Biochemist: The target is a bacterial Stage 0 sporulation protein A homolog.

Target sequence: MNIIRIAICDDEVNIRNYLSTLIRRQAVPCDIQEYASADALFSEEMNFDLLFLDIELGGSPDADRMDGLSLARRIRDRNLSPQPLIIFVTGHEKYVYDAFDVNAFQYLVKPVDERKFAEVFGRAAAQISAGVGQNLQKLVVQFGGTSRIIARDSIYYIESHGHKAVLHLKEETVEYYAKLGELERELAGQFFRIHKGYMVNLAWVEEYNRSEVIMINGDKLLISKYKYADFVKAHLRFLQQSL

Starting minibinder: NERRIRRIQRQQARTMIKVAEQFRKIAAHNERVRAAGHSTPEDEETDKRLLEELRRLAMRYARLVKELAEVRAQ

The predicted pose of the binder on its target:
């Protein structure tokens, strides 16, 4: 079994020590490297499989709120194969949605719960052992001769329009030739097809009843009566896994 | 704020225990209907009640997640 190479980037020594303790309790062969700053991380060769990263890196409110996300962006812009898994660790749950723009594997809120850590770490370790990178968190959108890589967590829902799929993101829509049936298979687990014309991201469901699903942006989507029971179960399974 | 956060987290844990229990009830009911080989009107009404409770628990859990995020943002 290969040793998992783990980086911890957080400016608080007590947090780094706690995370190290939790990692070592998982009984998985690993090598842990600790960094107090983004600059320290970038001064070395980036040869880790898994990164625990503080969004609020550096202690300064203005600069450091952006440093952790900037670091993740720079890592993603590197031509690494495979890309490392990134787990954000932060004191503010409101930044969860911003973190998904950088294709994070998971998000942990301080103080880090030991049971949740074990579950998240176990999934990360299994994925690294299988040789699968962060590719599963992205959707490749083809526009004839070009393509765009879209983070799955940036998509609220997907609508069928003729021969095209319409991706509804926070501030824009993206339309391309695709079949919802194929997207349903590709995006299973996080997205659920509630109607022949709609597939919703379970992460962004605000409310629902027997006739409609309401997304966090206020959009109301028709749900097929034959899909309702399976949708309720899928939403709850998703909520359980997100713990 | 720490006391409020811990209170919400305990409510989340209690709600998820109820979610897991409700999921087991639904599975047991589905198995009974499957074993019987048919579904009666009473079975269909039971399905509706079980799913409605599951929805209520799911929405309660989702609201607690949102509430926790709001408290931590203060």
């Amino acid at each position: 079994m290969n040793i998992i190479r783990i980086a911890i980037c957080d400016d608080e020594v007590n947090i780094r020590n706690y995370l190290s303790t939790l990692i070592r309790r998982q009984a998985v062969p690993c090598d842990i490297q600790e960094y107090a700053s983004a600059d320290a991380l970038f001064s070395e060769e980036m040869n880790f499989d898994l990164l625990f990263l503080d969004i609020e890196l550096g202690g300064s409110p203005d600069a450091d709120r952006m440093d952790g996300l900037s670091l993740a962006r720079r890592i993603r812009d590197r031509n690494l194969s495979p890309q490392p898994l990134i787990i954000f660790v932060t004191g503010h749950e409101k930044y969860v949605y911003d973190a998904f723009d950088v294709n994070a594997f998971q998000y942990l809120v301080k103080p880090v719960d030991e049971r949740k850590f074990a579950e998240v770490f176990g999934r990360a370790a299994a994925q690294i052992s299988a040789g699968v990178g962060q590719n599963l968190q992205k959707l490749v959108v083809q526009f004839g001769g070009t393509s765009r890589i879209i983070a799955r967590d940036s998509i609220y829902y997907i609508e069928s329009h003729g021969h095209k799929a319409v991706l509804h993101l926070k501030e824009e829509t993206v339309e391309y030739y695709a079949k919802l049936g194929e997207l349903e298979r590709e995006l299973a687990g996080q997205f659920f097809r509630i109607h022949k014309g709609y597939m919703v991201n379970l992460a962004w469901v605000e409310e629902y009843n027997r006739s409609e699903v309401i997304m966090i942006n206020g959009d109301k989507l028709l749900i097929s009566k034959y899909k309702y029971a399976d949708f309720v179960k899928a939403h709850l399974r998703f909520l359980q896994q997100s713990l | 704020n720490e006391r409020r956060i811990r209170r919400i987290q305990r409510q989340q844990a209690r709600t998820m225990i109820k979610v897991a229990e409700q999921f087991r009830k639904i599975a047991a009911h589905n198995e009974r209907v499957r074993a019987a080989g048919h579904s009666t009107p009473e079975d269909e009404e039971t399905d509706k009640r079980l799913l409605e409770e599951l929805r209520r628990l799911a929405m309660r859990y989702a609201r607690l997640v949102k509430e926790l995020a709001e408290v931590r943002a203060q």

All structures and binding effects discussed here are computed, not measured.

The first trial is p.Leu54Phe, in the binder's second helix. What happens?

Structural biologist: It is predicted to impair binding. Binder Leu54 rests against target Val232 and Leu236, and with phenylalanine the binder cannot be placed reliably. The rigid ring may be too bulky for that aliphatic patch. The starting design remains the incumbent, our best so far.

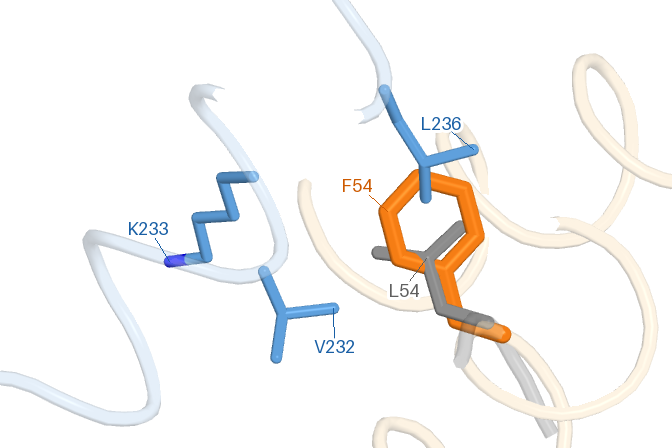
The p.Leu54Phe site, with the old side chain gray, the new one orange, and target Val232, Lys233 and Leu236 blue. In every panel, a dashed line is a polar contact in that particular model; a bond that most other predictions lack is treated as absent in the text.

Biochemist: What about p.Ala58Leu, one turn along?

Structural biologist: Predicted binding is weaker, so alanine stays. Its methyl group touches target Leu236, whereas the leucine variant has no dependable binding arrangement. I infer that the helix lies too close to the target here for a larger side chain.

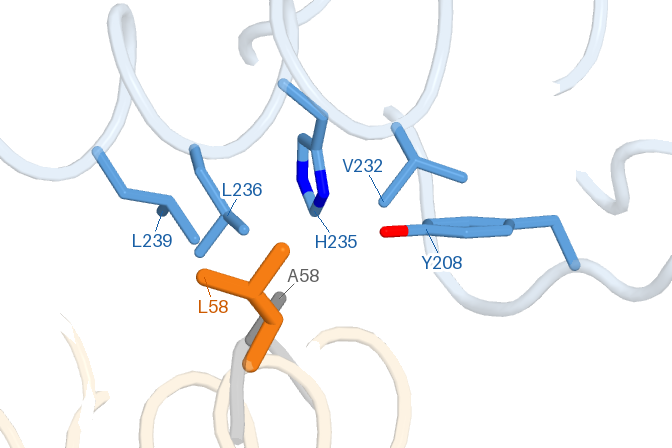
Replacement p.Ala58Leu near target Val232, His235, Leu236 and Leu239.

Biochemist: And p.Phe23Tyr, in the first helix?

Structural biologist: That is predicted to improve binding, and it gives the new incumbent. Phenylalanine lies against target Lys233 and Arg237. Tyrosine keeps only Lys233, but the binder shifts and its Ala62 meets target Leu239. The benefit may come from that repositioning, since the added hydroxyl shows no hydrogen bond to the target.

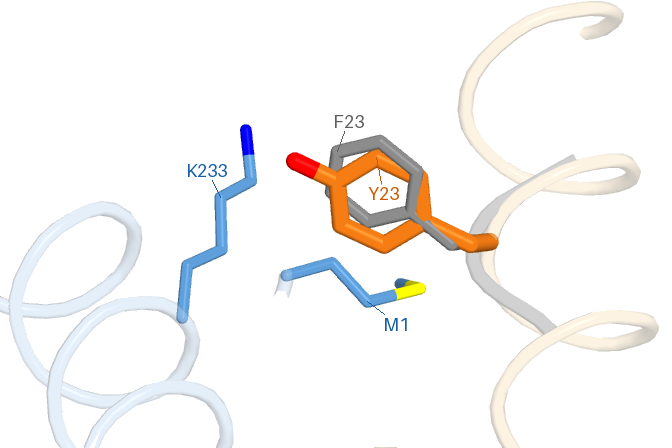
Replacement p.Phe23Tyr with target Met1 and Lys233.

Biochemist: How does p.Gln12Glu fare, earlier in that helix?

Structural biologist: Computed binding goes down, and the incumbent stands. Glutamine has no lasting target partner, while glutamate reaches target Leu243. However, the binder moves and its Lys66 loses a salt bridge to target Glu206. A charge beside a leucine is probably poor compensation.

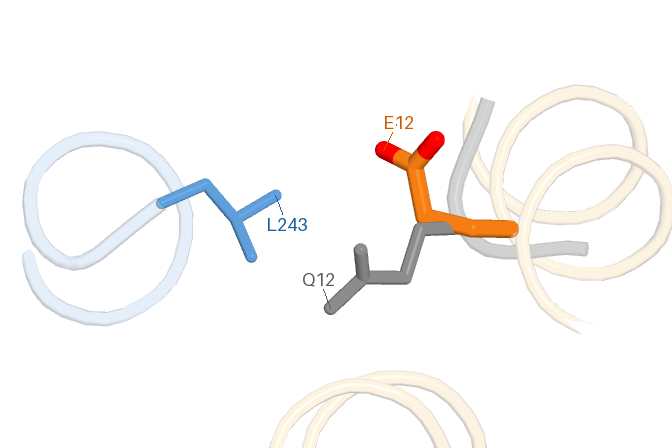
Replacement p.Gln12Glu beside target Leu243.

Biochemist: Back on the second helix, what does p.Met59His do?

Structural biologist: Predicted binding is far weaker, so methionine is kept. It lies along target Glu207 and Tyr208, and the histidine variant yields no trustworthy complex. A flexible, nonpolar chain plausibly follows that strand better than a shorter, polar ring.

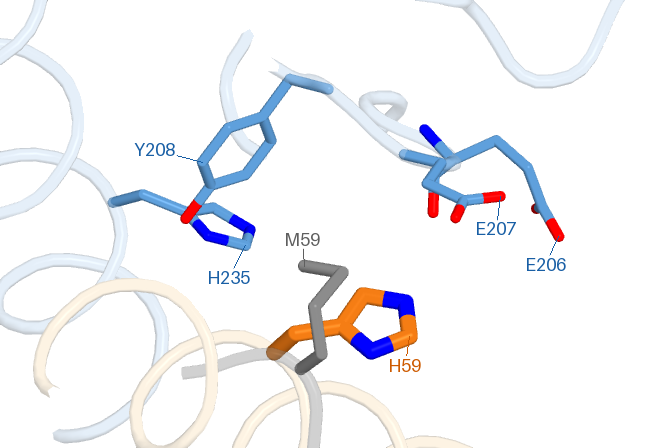
Replacement p.Met59His with target Glu206, Glu207, Tyr208 and His235.

Biochemist: The next trial spans both helices: p.Val19Lys/p.Ala20Lys/p.Glu52Asp. What is the result?

Structural biologist: The set is predicted to be very harmful and is dropped. In the incumbent, Val19 contacts target Leu236, Ala20 has no regular partner, and Glu52 grazes target Tyr228. The variant's placement is uncertain. Putting lysine against a hydrophobic leucine is a reasonable suspect, but the trial isolates no single replacement.

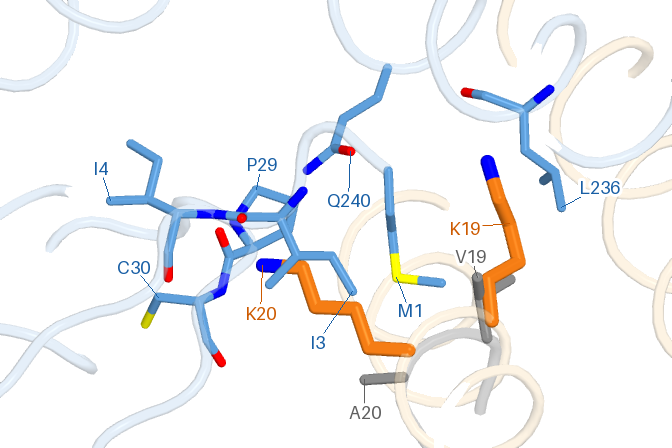
Replacements p.Val19Lys/p.Ala20Lys with target residues including Leu236 and Gln240.

Biochemist: What happens with p.Leu54Glu?

Structural biologist: Computed binding goes down sharply, and leucine stays. No credible arrangement emerges to replace its contacts with target Val232 and Leu236. Burying a carboxylate there would cost favorable interactions with water. Together with the phenylalanine trial, this suggests that both shape and nonpolar character matter.

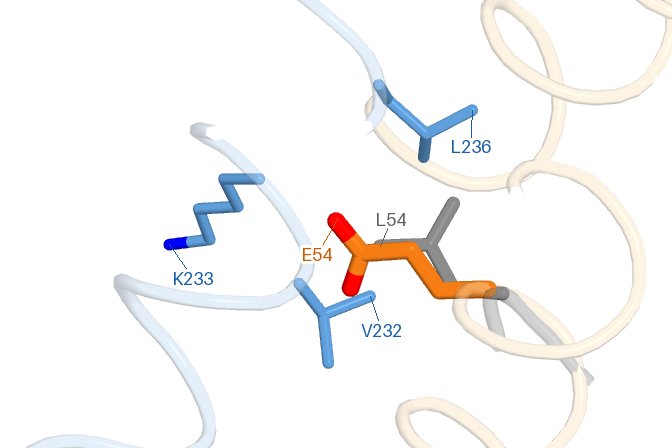
Replacement p.Leu54Glu near target Val232, Lys233 and Leu236.

Biochemist: And p.Tyr23Asp/p.Lys66Asn, one on each helix?

Structural biologist: Predicted binding is reduced, so neither is adopted. Binder Asp23 trades ring packing for a salt bridge with target Lys233, while Asn66 gives up the bridge to target Glu206. As the binder shifts, its Tyr61 gains target Leu236, but its Leu54, Met59 and Ala62 lose target Leu236, Glu207 and Leu239, respectively. The new charge pair apparently cannot cover those losses.

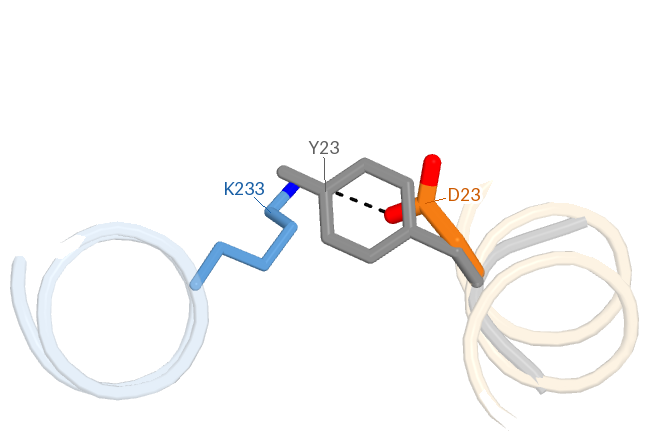
Replacement p.Tyr23Asp beside target Lys233.

Biochemist: What comes of p.Leu51Phe/p.Leu68Glu, both in the second helix?

Structural biologist: The pair is predicted to impair binding, and the incumbent holds. Binder Leu51 touches target Ala229, and phenylalanine adds target Arg210 and Tyr228. Binder position 68, previously unengaged, now brushes target Leu243.

The binder also moves. Its Met16 reaches target Leu236, its Tyr23 hydrogen-bonds to the backbone of target Ala229, and its Asp47 pairs with target Arg210. Yet its Leu54, Ala62 and Lys66 lose target Leu236, Leu239 and Glu206, respectively. Keeping the second helix seated may matter more than adding contacts.

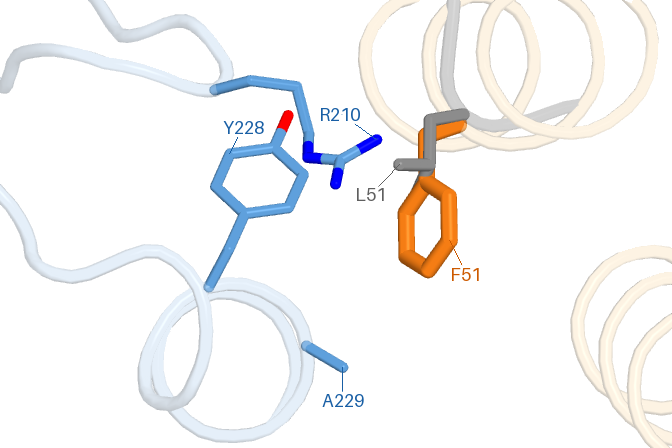
Replacement p.Leu51Phe with target Arg210, Tyr228 and Ala229.

Biochemist: How about p.Leu51Val/p.Lys66Tyr?

Structural biologist: Predicted binding is weaker, and both are discarded. Valine keeps target Ala229 and adds Tyr228, but tyrosine finds no stable partner in place of the salt bridge to target Glu206. Binder Met59 also slips off target Glu207. Either replacement could be responsible.

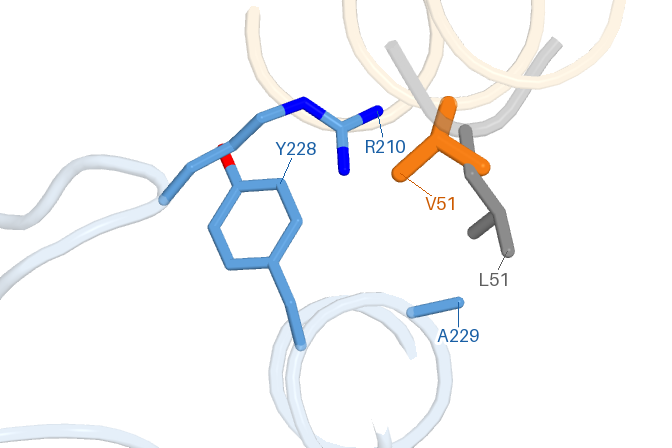
Replacement p.Leu51Val with target Arg210, Tyr228 and Ala229.

Biochemist: And p.Gln12Ile/p.Ile26Met/p.Ala62Ile, across both helices?

Structural biologist: Predicted binding is greatly reduced, so the incumbent remains. Of the three original binder residues, only Ala62 has a consistent partner, target Leu239, and the variant cannot be positioned with confidence. A branched isoleucine might crowd that close approach, though the two first-helix replacements could also contribute.

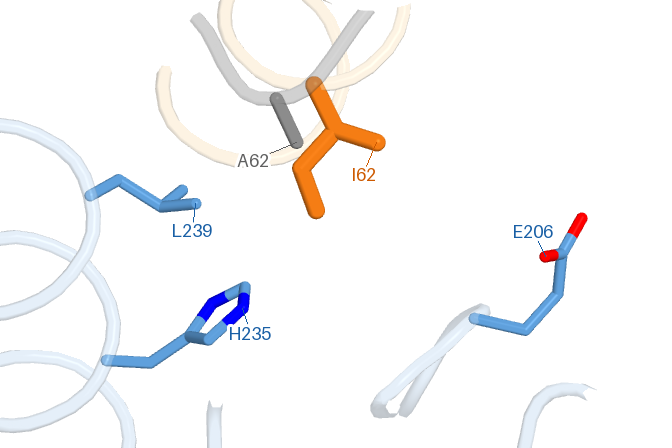
Replacement p.Ala62Ile near target Glu206, His235 and Leu239.

Biochemist: What does p.Lys48Leu/p.Leu51Ala/p.Glu52Asp do in the second helix?

Structural biologist: Computed binding goes up greatly, making this the incumbent. Binder Leu48 still lies against target Arg210, though without lysine's backbone hydrogen bond, and Ala51 touches target Tyr228 as well as Ala229. Where Glu52 only skims target Tyr228, Asp52 presses against it, hydrogen-bonds to it and forms a salt bridge with target Arg210.

In the shifted complex, binder Glu45 also pairs with Arg210, and binder Arg55 gains target Tyr228 and Val232, although the Lys66 bridge is lost. Shorter side chains and one less positive charge near the target's arginine may allow a closer fit, but the credit belongs to the set. Asp52 also appears in the discarded trial with Lys19 and Lys20, so its company seems to matter.

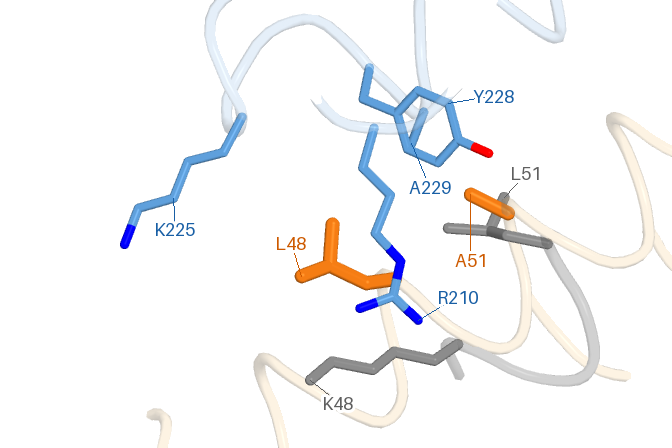
Replacements p.Lys48Leu/p.Leu51Ala with target Arg210, Lys225, Tyr228 and Ala229.

Biochemist: What follows from p.Asp52Trp/p.Tyr61Thr/p.Ala62Val, in the same helix?

Structural biologist: Together they are predicted to impair binding severely, and none is kept. In the incumbent, Asp52 engages target Arg210 and Tyr228, Tyr61 covers target Leu239 and Gln240, and Ala62 also meets that leucine. The variant has no reliable placement. Tryptophan cannot make the salt bridge, and threonine and valine favor helices less than the residues they replace, so several causes are plausible.

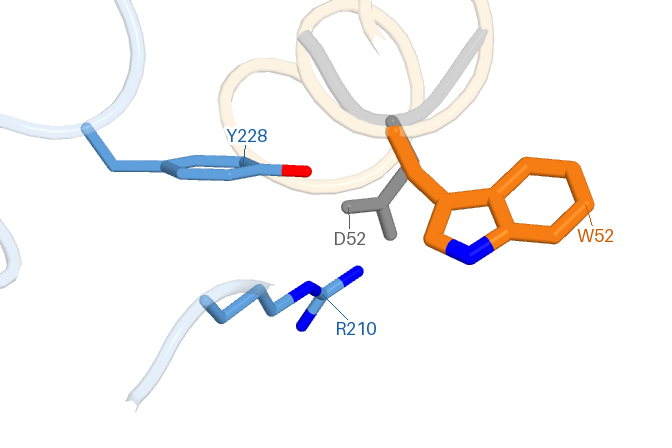
Replacement p.Asp52Trp beside target Arg210 and Tyr228.

Biochemist: And p.Glu45Ser/p.Arg55Pro/p.Lys66Arg, also in that helix?

Structural biologist: Predicted binding is much weaker, leaving the incumbent in place. Binder Glu45 pairs with target Arg210, while Lys66 only grazes target Glu206. Binder Arg55 forms a salt bridge with target Glu207 and rests on target Tyr208, Tyr228 and Val232. No convincing complex emerges for the variant. Proline, which lacks the backbone amide hydrogen, probably distorts the helix, but its effect is not isolated.

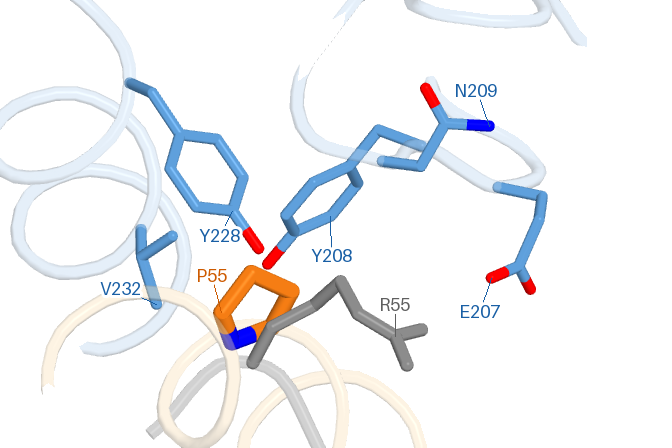
Replacement p.Arg55Pro with target Glu207, Tyr208, Tyr228 and Val232.

Biochemist: How does p.Ala27Asp/p.Asp47Leu fare, with one replacement on each helix?

Structural biologist: The pair is predicted to be helpful and becomes the incumbent. Neither original residue has a lasting target partner. Now binder Asp27 forms a salt bridge with target Lys233, and Leu47 touches target Ala229. Binder Glu44 pairs with target Lys225, which binder Leu48 also reaches, while Arg55 loses target Tyr228. Unlike aspartate at position 23, Asp27 offers the lysine a charge without removing the neighboring ring. That may help, as may the added nonpolar contact.

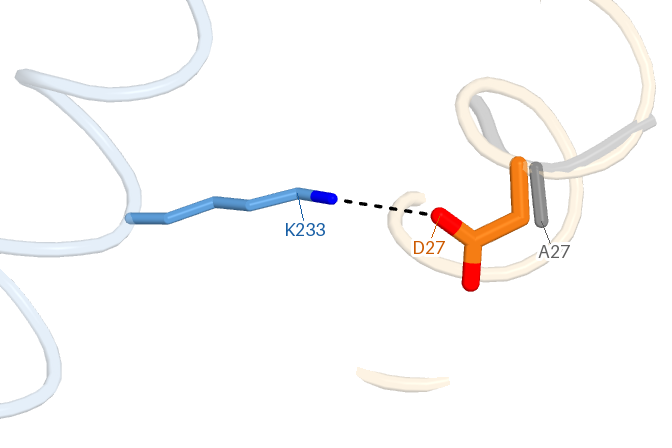
Replacement p.Ala27Asp beside target Lys233.

Biochemist: What about p.Ile26Tyr/p.Leu48Val, next to those positions?

Structural biologist: Computed binding goes down steeply, so both are rejected. Binder Ile26 only brushes target Lys233, whereas tyrosine lies against it and target Ala229. Valine keeps target Arg210 but loses leucine's contacts with target Lys225 and Tyr228. As the binder shifts, its Glu44 loses the Lys225 bridge, and its Arg55 exchanges a hydrogen bond to the backbone of target Tyr208 for one to Tyr228. Valine may be too short, or the new ring may displace the binder.

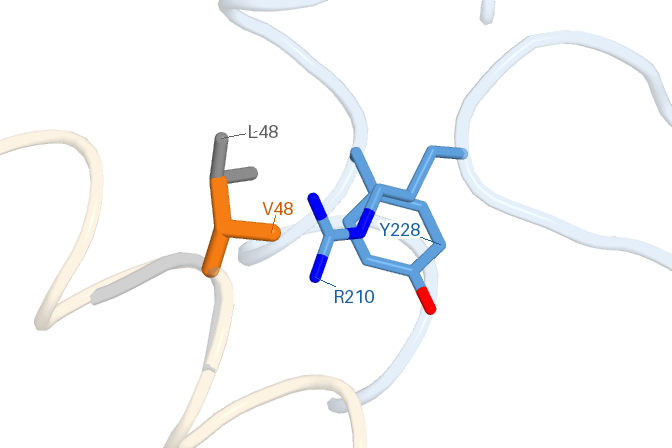
Replacement p.Leu48Val with target Arg210 and Tyr228.

Biochemist: Which design is best overall?

Structural biologist: The incumbent carrying p.Phe23Tyr/p.Ala27Asp/p.Asp47Leu/p.Lys48Leu/p.Leu51Ala/p.Glu52Asp. Its predicted binding is far stronger than the starting design's, and its interface is modelled with confidence.

Final minibinder: NERRIRRIQRQQARTMIKVAEQYRKIDAHNERVRAAGHSTPEDEETLLRLADELRRLAMRYARLVKELAEVRAQ

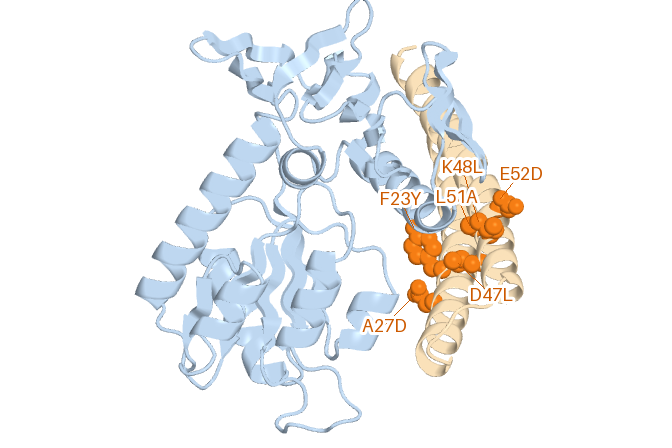
The final complex, with the target pale blue, the binder pale orange, and side chains that differ from the start as orange spheres.

Biochemist: What does this target want from a binder?

Structural biologist: The predictions favor a closely seated second helix with a nonpolar center. Binder Leu54 and the small Ala58 and Ala62 fit against target Val232, Leu236 and Leu239, supported by binder Val19 and Tyr61. The long side chains of binder Arg55 and Met59 lie on target Tyr208.

Around that center, they favor acids facing the target's basic residues: binder Asp27 with Lys233, Glu44 with Lys225, and Glu45 and Asp52 with Arg210. Binder Tyr23 adds a ring against target Lys233, while nonpolar Leu47, Leu48 and Ala51 cover the patch at target Tyr228 and Ala229. Several of these preferences are supported only in combination.

They disfavor a bulky ring or a charge at binder position 54, extra bulk at 58 and histidine at 59. Less certainly, since these come with other replacements, they argue against lysine at 19, a shorter side chain at 48, tryptophan at 52, proline at 55 and branching at 62.